# Mutations in a minibinder against a Streptomycetaceae acyl carrier protein

The site on this acyl carrier protein, from Streptomycetaceae, mixes exposed hydrophobic side chains with acidic ones. A binder has to cover the former while accommodating carboxylates that are costly to strip of water.

Target sequence: MASFTLSEFKAVVDACFDGAEAAALEESVLDSEFADLGYDSLTVYEIVVRIQDEFSVRVPDEQLDELTTPGALIAYVDAQLAAA

Starting 93-residue minibinder: SRREEIRELLRELIRREGAPNKALLAIAKQIDREYPDDEELLEGLFKVYRKVNREHPEGDTEESIEDFIEEFLDFLEEGGYEEKMLEVLEKLQ

This is the structural model for those sequences.
């Protein structure tokens, strides 16, 4: 029954950054590059670390290099939860 | 001293990677590989980075990089993480 959607992603970002940046995450920007949304690679890595801990999933480093948009990351994590 | 060794290795890594966030990413990944159970060390790295970024909204400058280095060194000393960090940085050389 576990799933990972934009709602869950926003909750993780909110926990990392005190809410302000999560409010800008809407469906219209899911295909935008993280860098274009103002997220540097360390910030994305922190978000991924929190996702892995909270949802008990793994995002290998080589996969993370390919997941350059919020939509791609969300889809990957959701797929991992479905396969568990 | 360990503090001075860490400072020089960290400066060199930042210079080599071209940006502080790229150097810190390499460090964070190495921490996860060598000390996967030490959540406090990794979380401390993220917290120091966020603190310095808030204090320097203009981005990466020589001043912001030096502030990060000193804040991170202070964190490592307070937590007793110097030896672990030396091992991490030595593997990234």
């Amino acid at each position: 029954m576990a799933s990972f959607t934009l709602s869950e992603f926003k909750a993780v970002v909110d926990a990392c950054f005190d809410g302000a940046e999560a409010a800008a995450l809407e469906e219209s920007v899911l295909d935008s590059e993280f860098a274009d949304l103002g997220y540097d690679s360390l910030t994305v890595y922190e978000i991924v670390v929190r996702i892995q801990d909270e949802f008990s999933v793994r995002v290998p480093d080589e996969q993370l290099d390919e997941l350059t948009t919020p939509g791609a990351l969300i889809a990957y994590v959701d797929a991992q939860l479905a396969a568990a | 001293s360990r503090r001075e060794e860490i400072r020089e290795l960290l400066r060199e890594l930042i210079r080599r990677e071209g940006a502080p966030n790229k150097a810190l990413l390499a460090i964070a990944k190495q921490i996860d590989r060598e000390y996967p159970d030490d959540e406090e060390l990794l979380e401390g790295l993220f917290k120091v980075y966020r603190k310095v970024n808030r204090e320097h909204p203009e981005g990466d400058t020589e001043e912001s990089i030096e502030d990060f280095i000193e804040e991170f060194l202070d964190f490592l000393e307070e937590g007793g993480y110097e030896e672990k960090m030396l091992e991490v940085l030595e593997k990234l050389q």

Nothing here is measured: all structures and effects come from computational prediction. The binder meets the target through its helices 2 and 3. Each step mutates the current lead, initially the starting design, and mutations always refer to binder residues.

## Step 1: Lys29Arg+Arg50Tyr

Lys29Arg+Arg50Tyr gives a large loss in predicted affinity. In the current lead, binder Lys29 (helix 2) lies against target Tyr45 and Asp61, while binder Arg50 (helix 3) rests on target Phe17 and forms a salt bridge with target Glu46. Tyrosine cannot keep that ion pair, a possible cause. The variant has no reliable pose, so its contacts are unknown.

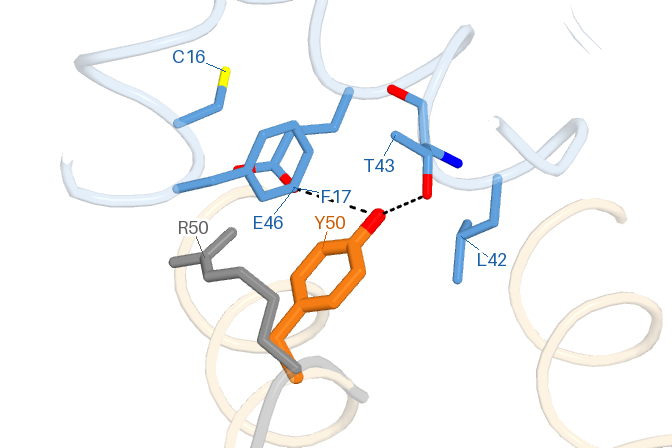
Arg50Tyr near target Phe17 and Glu46, with the old side chain gray, the new one orange and target residues blue. These views use one predicted model apiece and draw its polar contacts as dashes; some don't hold up in repeat predictions, and the text doesn't count them.

## Step 2: Leu25Gln+Lys29Tyr

The Leu25Gln+Lys29Tyr variant is predicted to bind far worse than the current lead. Both original helix 2 residues contact target Tyr45. Glutamine makes that covering more polar, and tyrosine removes a positive charge beside target Asp61. Either could explain why no convincing complex emerges.

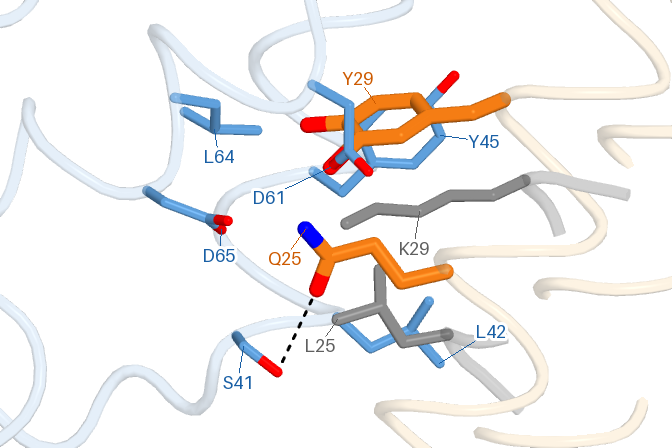
Leu25Gln and Lys29Tyr with target Tyr45, Asp61 and Asp65.

## Step 3: Leu45Pro+Phe46Ala+Tyr49Phe

In modelled binding, Leu45Pro+Phe46Ala+Tyr49Phe is a major setback. All three original helix 3 residues touch target Leu42. Binder Phe46 also spans target Tyr45, Glu46 and Val49, and binder Tyr49 hydrogen-bonds to target Asp40. The variant, which cannot be placed reliably, gives up a ring and a hydroxyl, and proline probably distorts the helix.

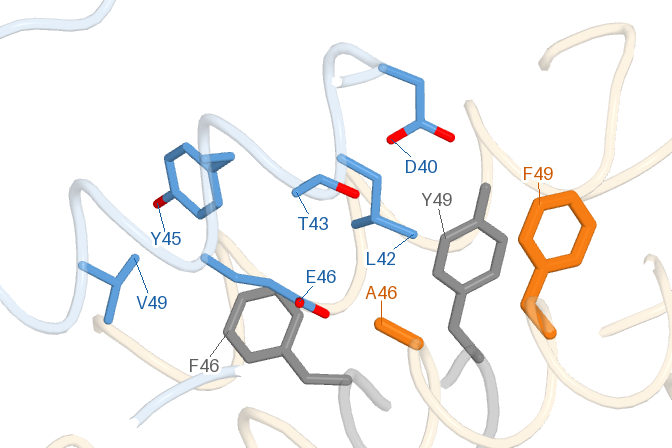
Phe46Ala and Tyr49Phe with target Asp40, Leu42, Tyr45 and Val49.

## Step 4: Lys29Tyr+Asp32Leu+Leu42Met

Predicted affinity falls sharply with Lys29Tyr+Asp32Leu+Leu42Met. Binder Asp32 (helix 2) only grazes target Tyr45, and binder Leu42 (helix 3) sits against target Val49. The pose becomes uncertain. Lys29Tyr, shared with step 2, is a suspect, although the other mutations may contribute.

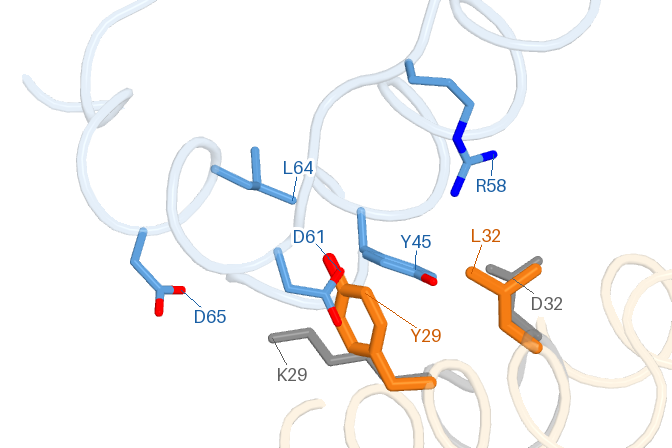
Lys29Tyr and Asp32Leu, overlaid on the earlier design's pose, near target Tyr45 and Asp61.

## Step 5: Ala28Thr+Phe46Asn

Ala28Thr+Phe46Asn looks like a much weaker binder in the model, with no dependable pose. Binder Ala28 (helix 2) fits against target Tyr45, where a branched threonine may be cramped. Asparagine is smaller and more polar than phenylalanine, and probably covers target Leu42 and Val49 poorly.

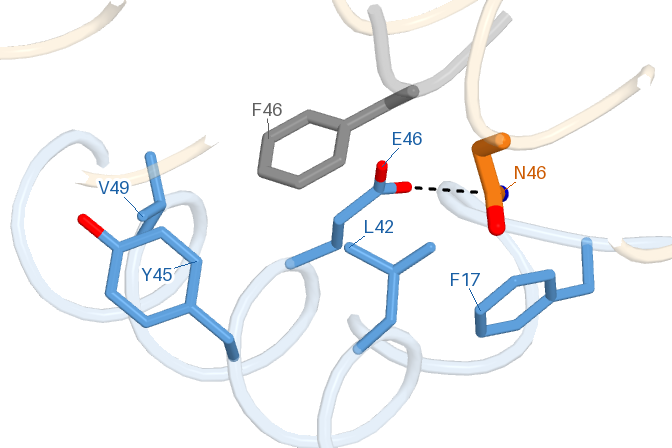
Phe46Asn among target Leu42, Tyr45, Glu46 and Val49.

## Step 6: Leu25Ala+Lys29Leu

For predicted binding, Leu25Ala+Lys29Leu is far behind the current lead. Alanine shortens a side chain resting on target Tyr45, and leucine offers no charge to target Asp61. The binder is no longer placed with confidence, suggesting that nonpolar character alone is insufficient at this pair of positions.

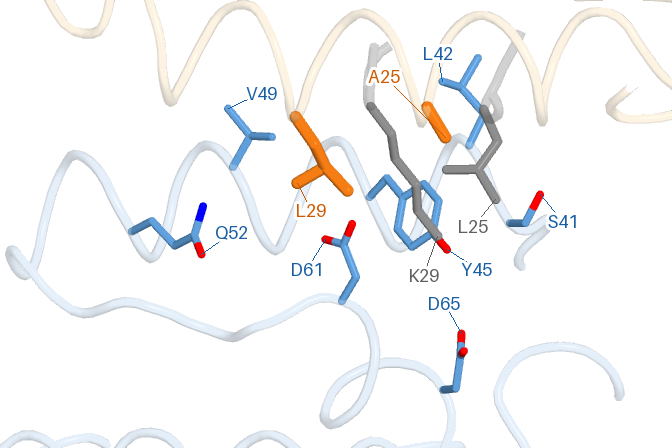
Leu25Ala and Lys29Leu with target Tyr45, Asp61 and Asp65.

## Step 7: Ala28Lys+Lys29Arg

Ala28Lys+Lys29Arg brings a steep drop in computed affinity and leaves the pose unresolved. Both mutations enlarge side chains that contact target Tyr45, so crowding is plausible. Added positive charge does not necessarily help, even on an acidic target.

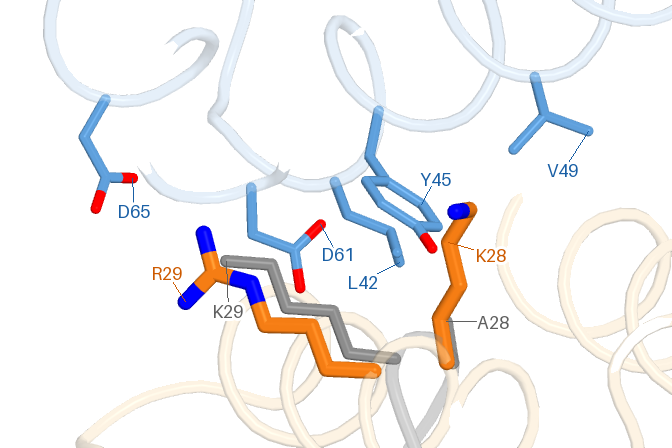
Ala28Lys and Lys29Arg, overlaid on the earlier design's pose, near target Tyr45 and Asp61.

## Step 8: Lys29Arg+Leu45Lys+Arg50Ala

The Lys29Arg+Leu45Lys+Arg50Ala variant is expected to bind much less well, and yields no trustworthy complex. Lysine puts a charge where binder Leu45 meets target Leu42, and alanine cannot pair with target Glu46. Lys29Arg recurs from steps 1 and 7 but is never isolated. The starting design remains the current lead.

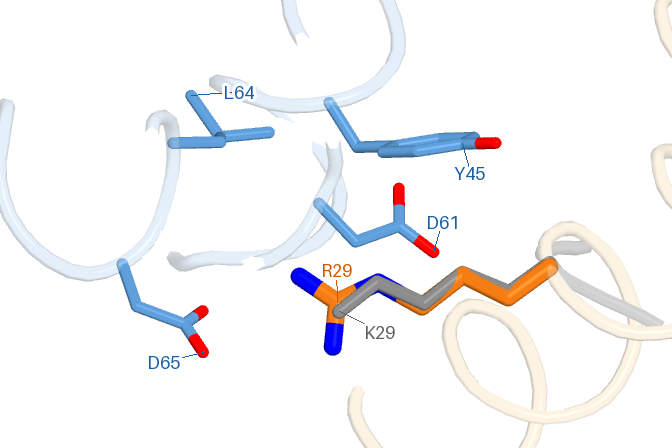
Lys29Arg, overlaid on the earlier design's pose, near target Tyr45, Asp61 and Asp65.

## Step 9: Tyr49His+Asp60Pro

In predicted binding, Tyr49His+Asp60Pro improves on the current lead, and both mutations carry forward. Binder His49 keeps the hydrogen bond to target Asp40 and the contact with target Leu42. Binder Asn53 gains a hydrogen bond to the same aspartate, perhaps because the smaller ring allows a closer approach. Meanwhile, binder Leu42 leaves target Val49, and binder Leu45 leaves target Leu42. Loop position 60 has no persistent target contact, but proline could stiffen the binder, so credit cannot be assigned.

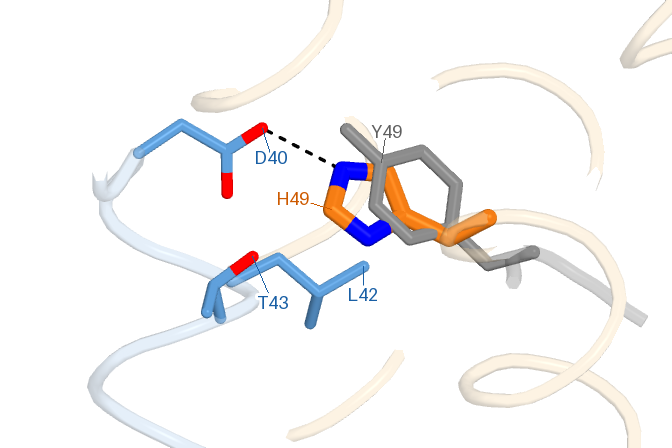
Tyr49His with target Asp40, Leu42 and Thr43.

## Step 10: Lys29Tyr+Arg33Ile+Phe46Ile

Lys29Tyr+Arg33Ile+Phe46Ile causes a large loss of modelled affinity, with no credible pose. Binder Arg33 (helix 2), initially salt-bridged to target Asp61, only brushes it in the current lead. The likelier causes are the loss of binder Lys29 and of the flat Phe46 ring against target Leu42, Tyr45 and Glu46.

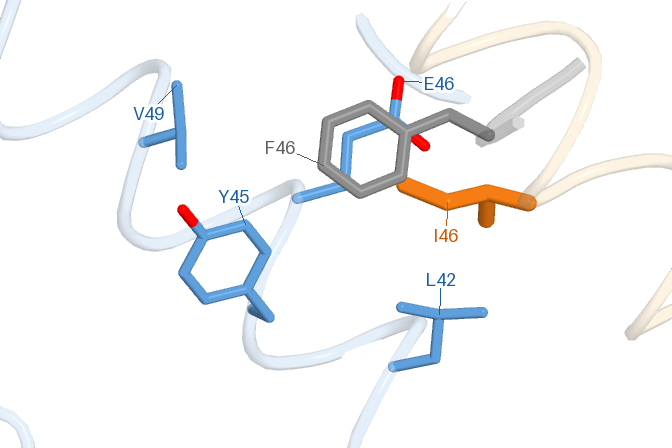
Phe46Ile among target Leu42, Tyr45, Glu46 and Val49.

## Step 11: Asn21Gly+Glu87Arg

The Asn21Gly+Glu87Arg variant is predicted to bind better and becomes the current lead. Binder Asn21 (helix 2) contacts target Asp40 and hydrogen-bonds to target Ser41, whereas glycine only skims them. Binder Leu25, Leu45 and His49 gain packing against target Ser41, Leu42 and Thr43, respectively, while binder Asn53 loses its hydrogen bond. A slight resettling may account for the gain. Position 87 (helix 5) makes no lasting contact, though its charge reversal could suit an acidic target.

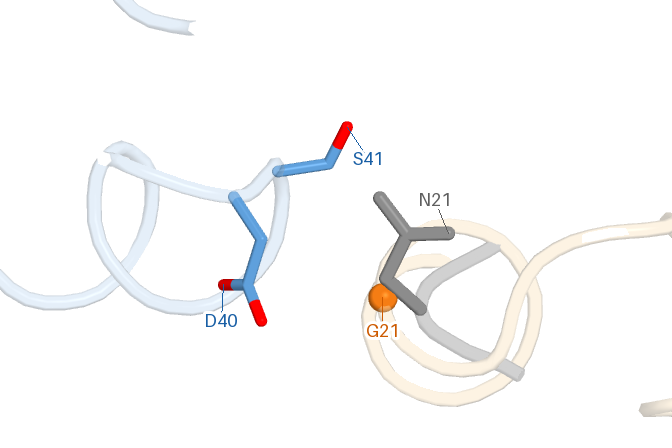
Asn21Gly beside target Asp40 and Ser41.

## Step 12: Pro20Met+Glu63Ala

In computed binding, Pro20Met+Glu63Ala is neither a gain nor a loss, and is not retained. Binder positions 20 (helix 2) and 63 (helix 4) have no stable target contact before or after, consistent with this result.

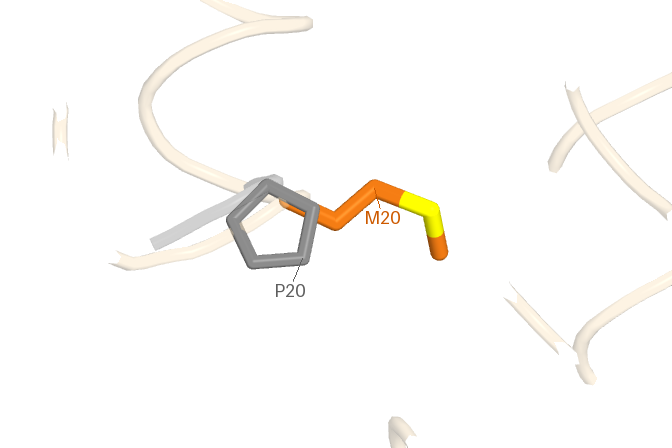
Pro20Met, with no target residue near enough to be drawn.

## Step 13: Lys29Arg+Phe46Tyr+Arg50Trp

Predicted affinity drops heavily with Lys29Arg+Phe46Tyr+Arg50Trp, and the pose is again uncertain. Tyrosine adds a hydroxyl where binder Phe46 lies against target Leu42, Tyr45 and Glu46. Tryptophan removes the proximity of binder Arg50 to the like-charged target Arg50, but also the salt bridge to target Glu46. Lys29Arg again confounds the comparison.

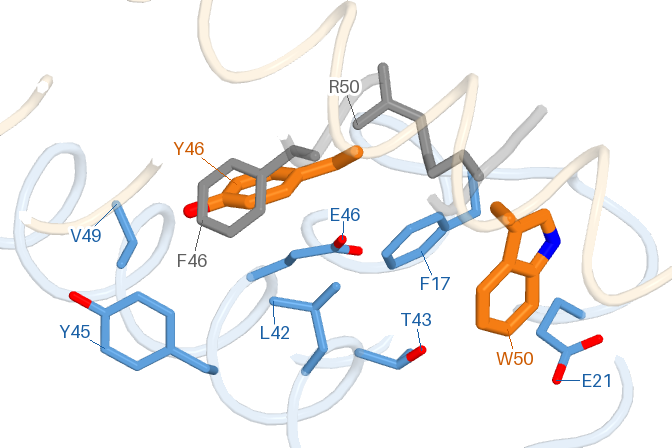
Phe46Tyr and Arg50Trp near target Phe17, Leu42, Tyr45 and Glu46.

## Step 14: Phe46Met+His49Gln

Phe46Met+His49Gln is modelled as a far poorer binder, without a well-defined complex. Binder His49 hydrogen-bonds to target Asp40 and lies on target Leu42 and Thr43. Methionine stays hydrophobic and glutamine can still donate hydrogen bonds, but both are flexible chains replacing rings, so shape and rigidity may matter.

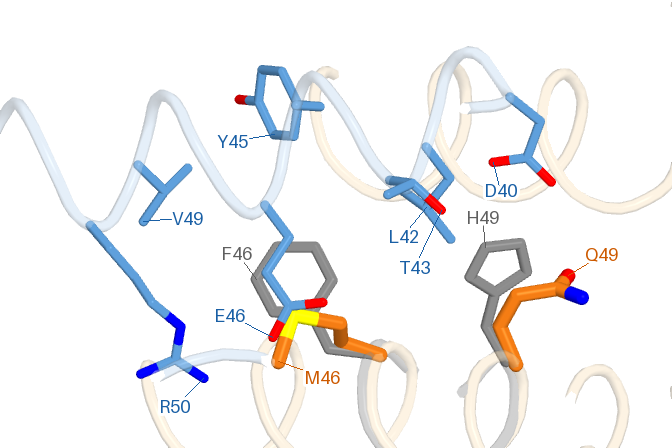
Phe46Met and His49Gln, overlaid on the earlier design's pose, near target Asp40, Leu42 and Tyr45.

## Step 15: Asp32Lys+Val52Thr+Glu71Arg

For predicted binding, Asp32Lys+Val52Thr+Glu71Arg is about level with the current lead, which stays in place. Binder Lys32 touches target Tyr45 as lightly as aspartate does, and positions 52 (helix 3) and 71 (helix 4) form no sustained contact. Together, these peripheral charge reversals bring no evident benefit.

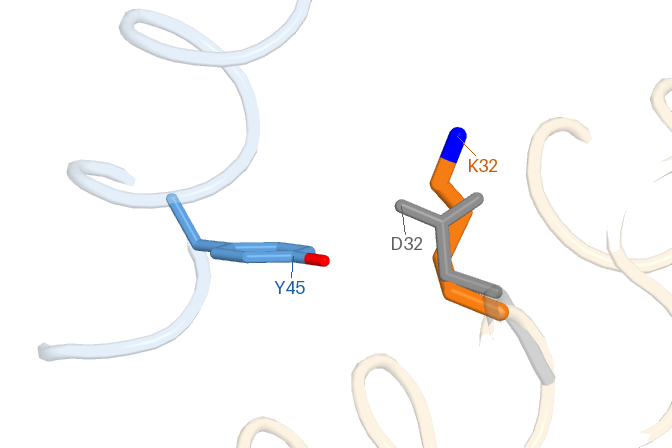
Asp32Lys beside target Tyr45.

## Step 16: Gly21Asp+Asp32Lys+Arg33Lys

Gly21Asp+Asp32Lys+Arg33Lys gives a gain in predicted affinity, and all three mutations are kept. Where glycine hardly engages the target, binder Asp21 hydrogen-bonds to target Ser41 through both side-chain and backbone groups. That serine begins a helix, where exposed backbone amides welcome a carboxylate, which may offset repulsion from the adjacent target Asp40. Binder Asn53 regains its bond to that aspartate, while binder Leu25 and Leu45 release target Ser41 and Leu42, respectively. Binder Lys32 remains marginal, and position 33 has no regular contact before or after. Asp21 is thus the likeliest contributor, though it is not tested alone.

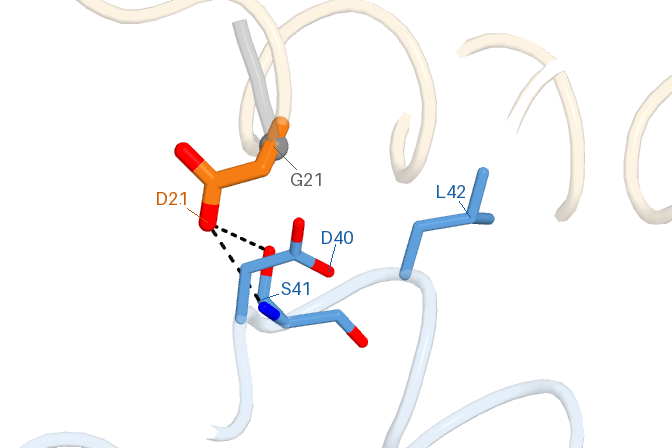
Gly21Asp with target Asp40, Ser41 and Leu42.

## Final design and site preferences

The step 16 variant is the best overall, with a confidently modelled interface and far better predicted binding than the start. Relative to that design, it carries Asn21Asp+Asp32Lys+Arg33Lys+Tyr49His+Asp60Pro+Glu87Arg.

Final sequence: SRREEIRELLRELIRREGAPDKALLAIAKQIKKEYPDDEELLEGLFKVHRKVNREHPEGPTEESIEDFIEEFLDFLEEGGYEEKMLRVLEKLQ

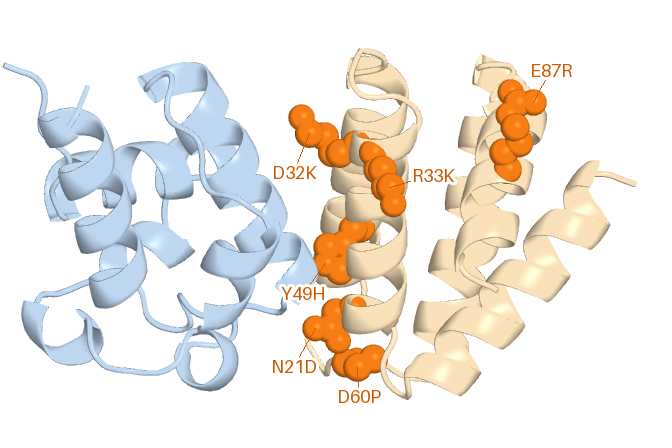
The final complex, with the target pale blue, the binder pale orange and side chains differing from the start as orange spheres.

The predictions favor a nonpolar center: binder Phe46 across target Leu42, Tyr45, Glu46 and Val49, binder Leu24 on target Leu42, and binder Leu25 and the small Ala28 on target Tyr45. Around it, they favor long basic side chains, with binder Lys29 lying along target Tyr45 and Asp61 and pairing with target Asp65, and binder Arg50 covering target Phe17 and pairing with target Glu46. At target Asp40 and Ser41, they favor compact hydrogen-bonding partners, namely binder Asp21, His49 and Asn53, although glycine is also accommodated at position 21.

The predictions argue most consistently against replacing binder Lys29 or Phe46, even conservatively, and also against replacing Arg50, enlarging Ala28 or losing the leucines at 25 and 45. Each of these changes appears only in combination, so the individual requirements remain inferences.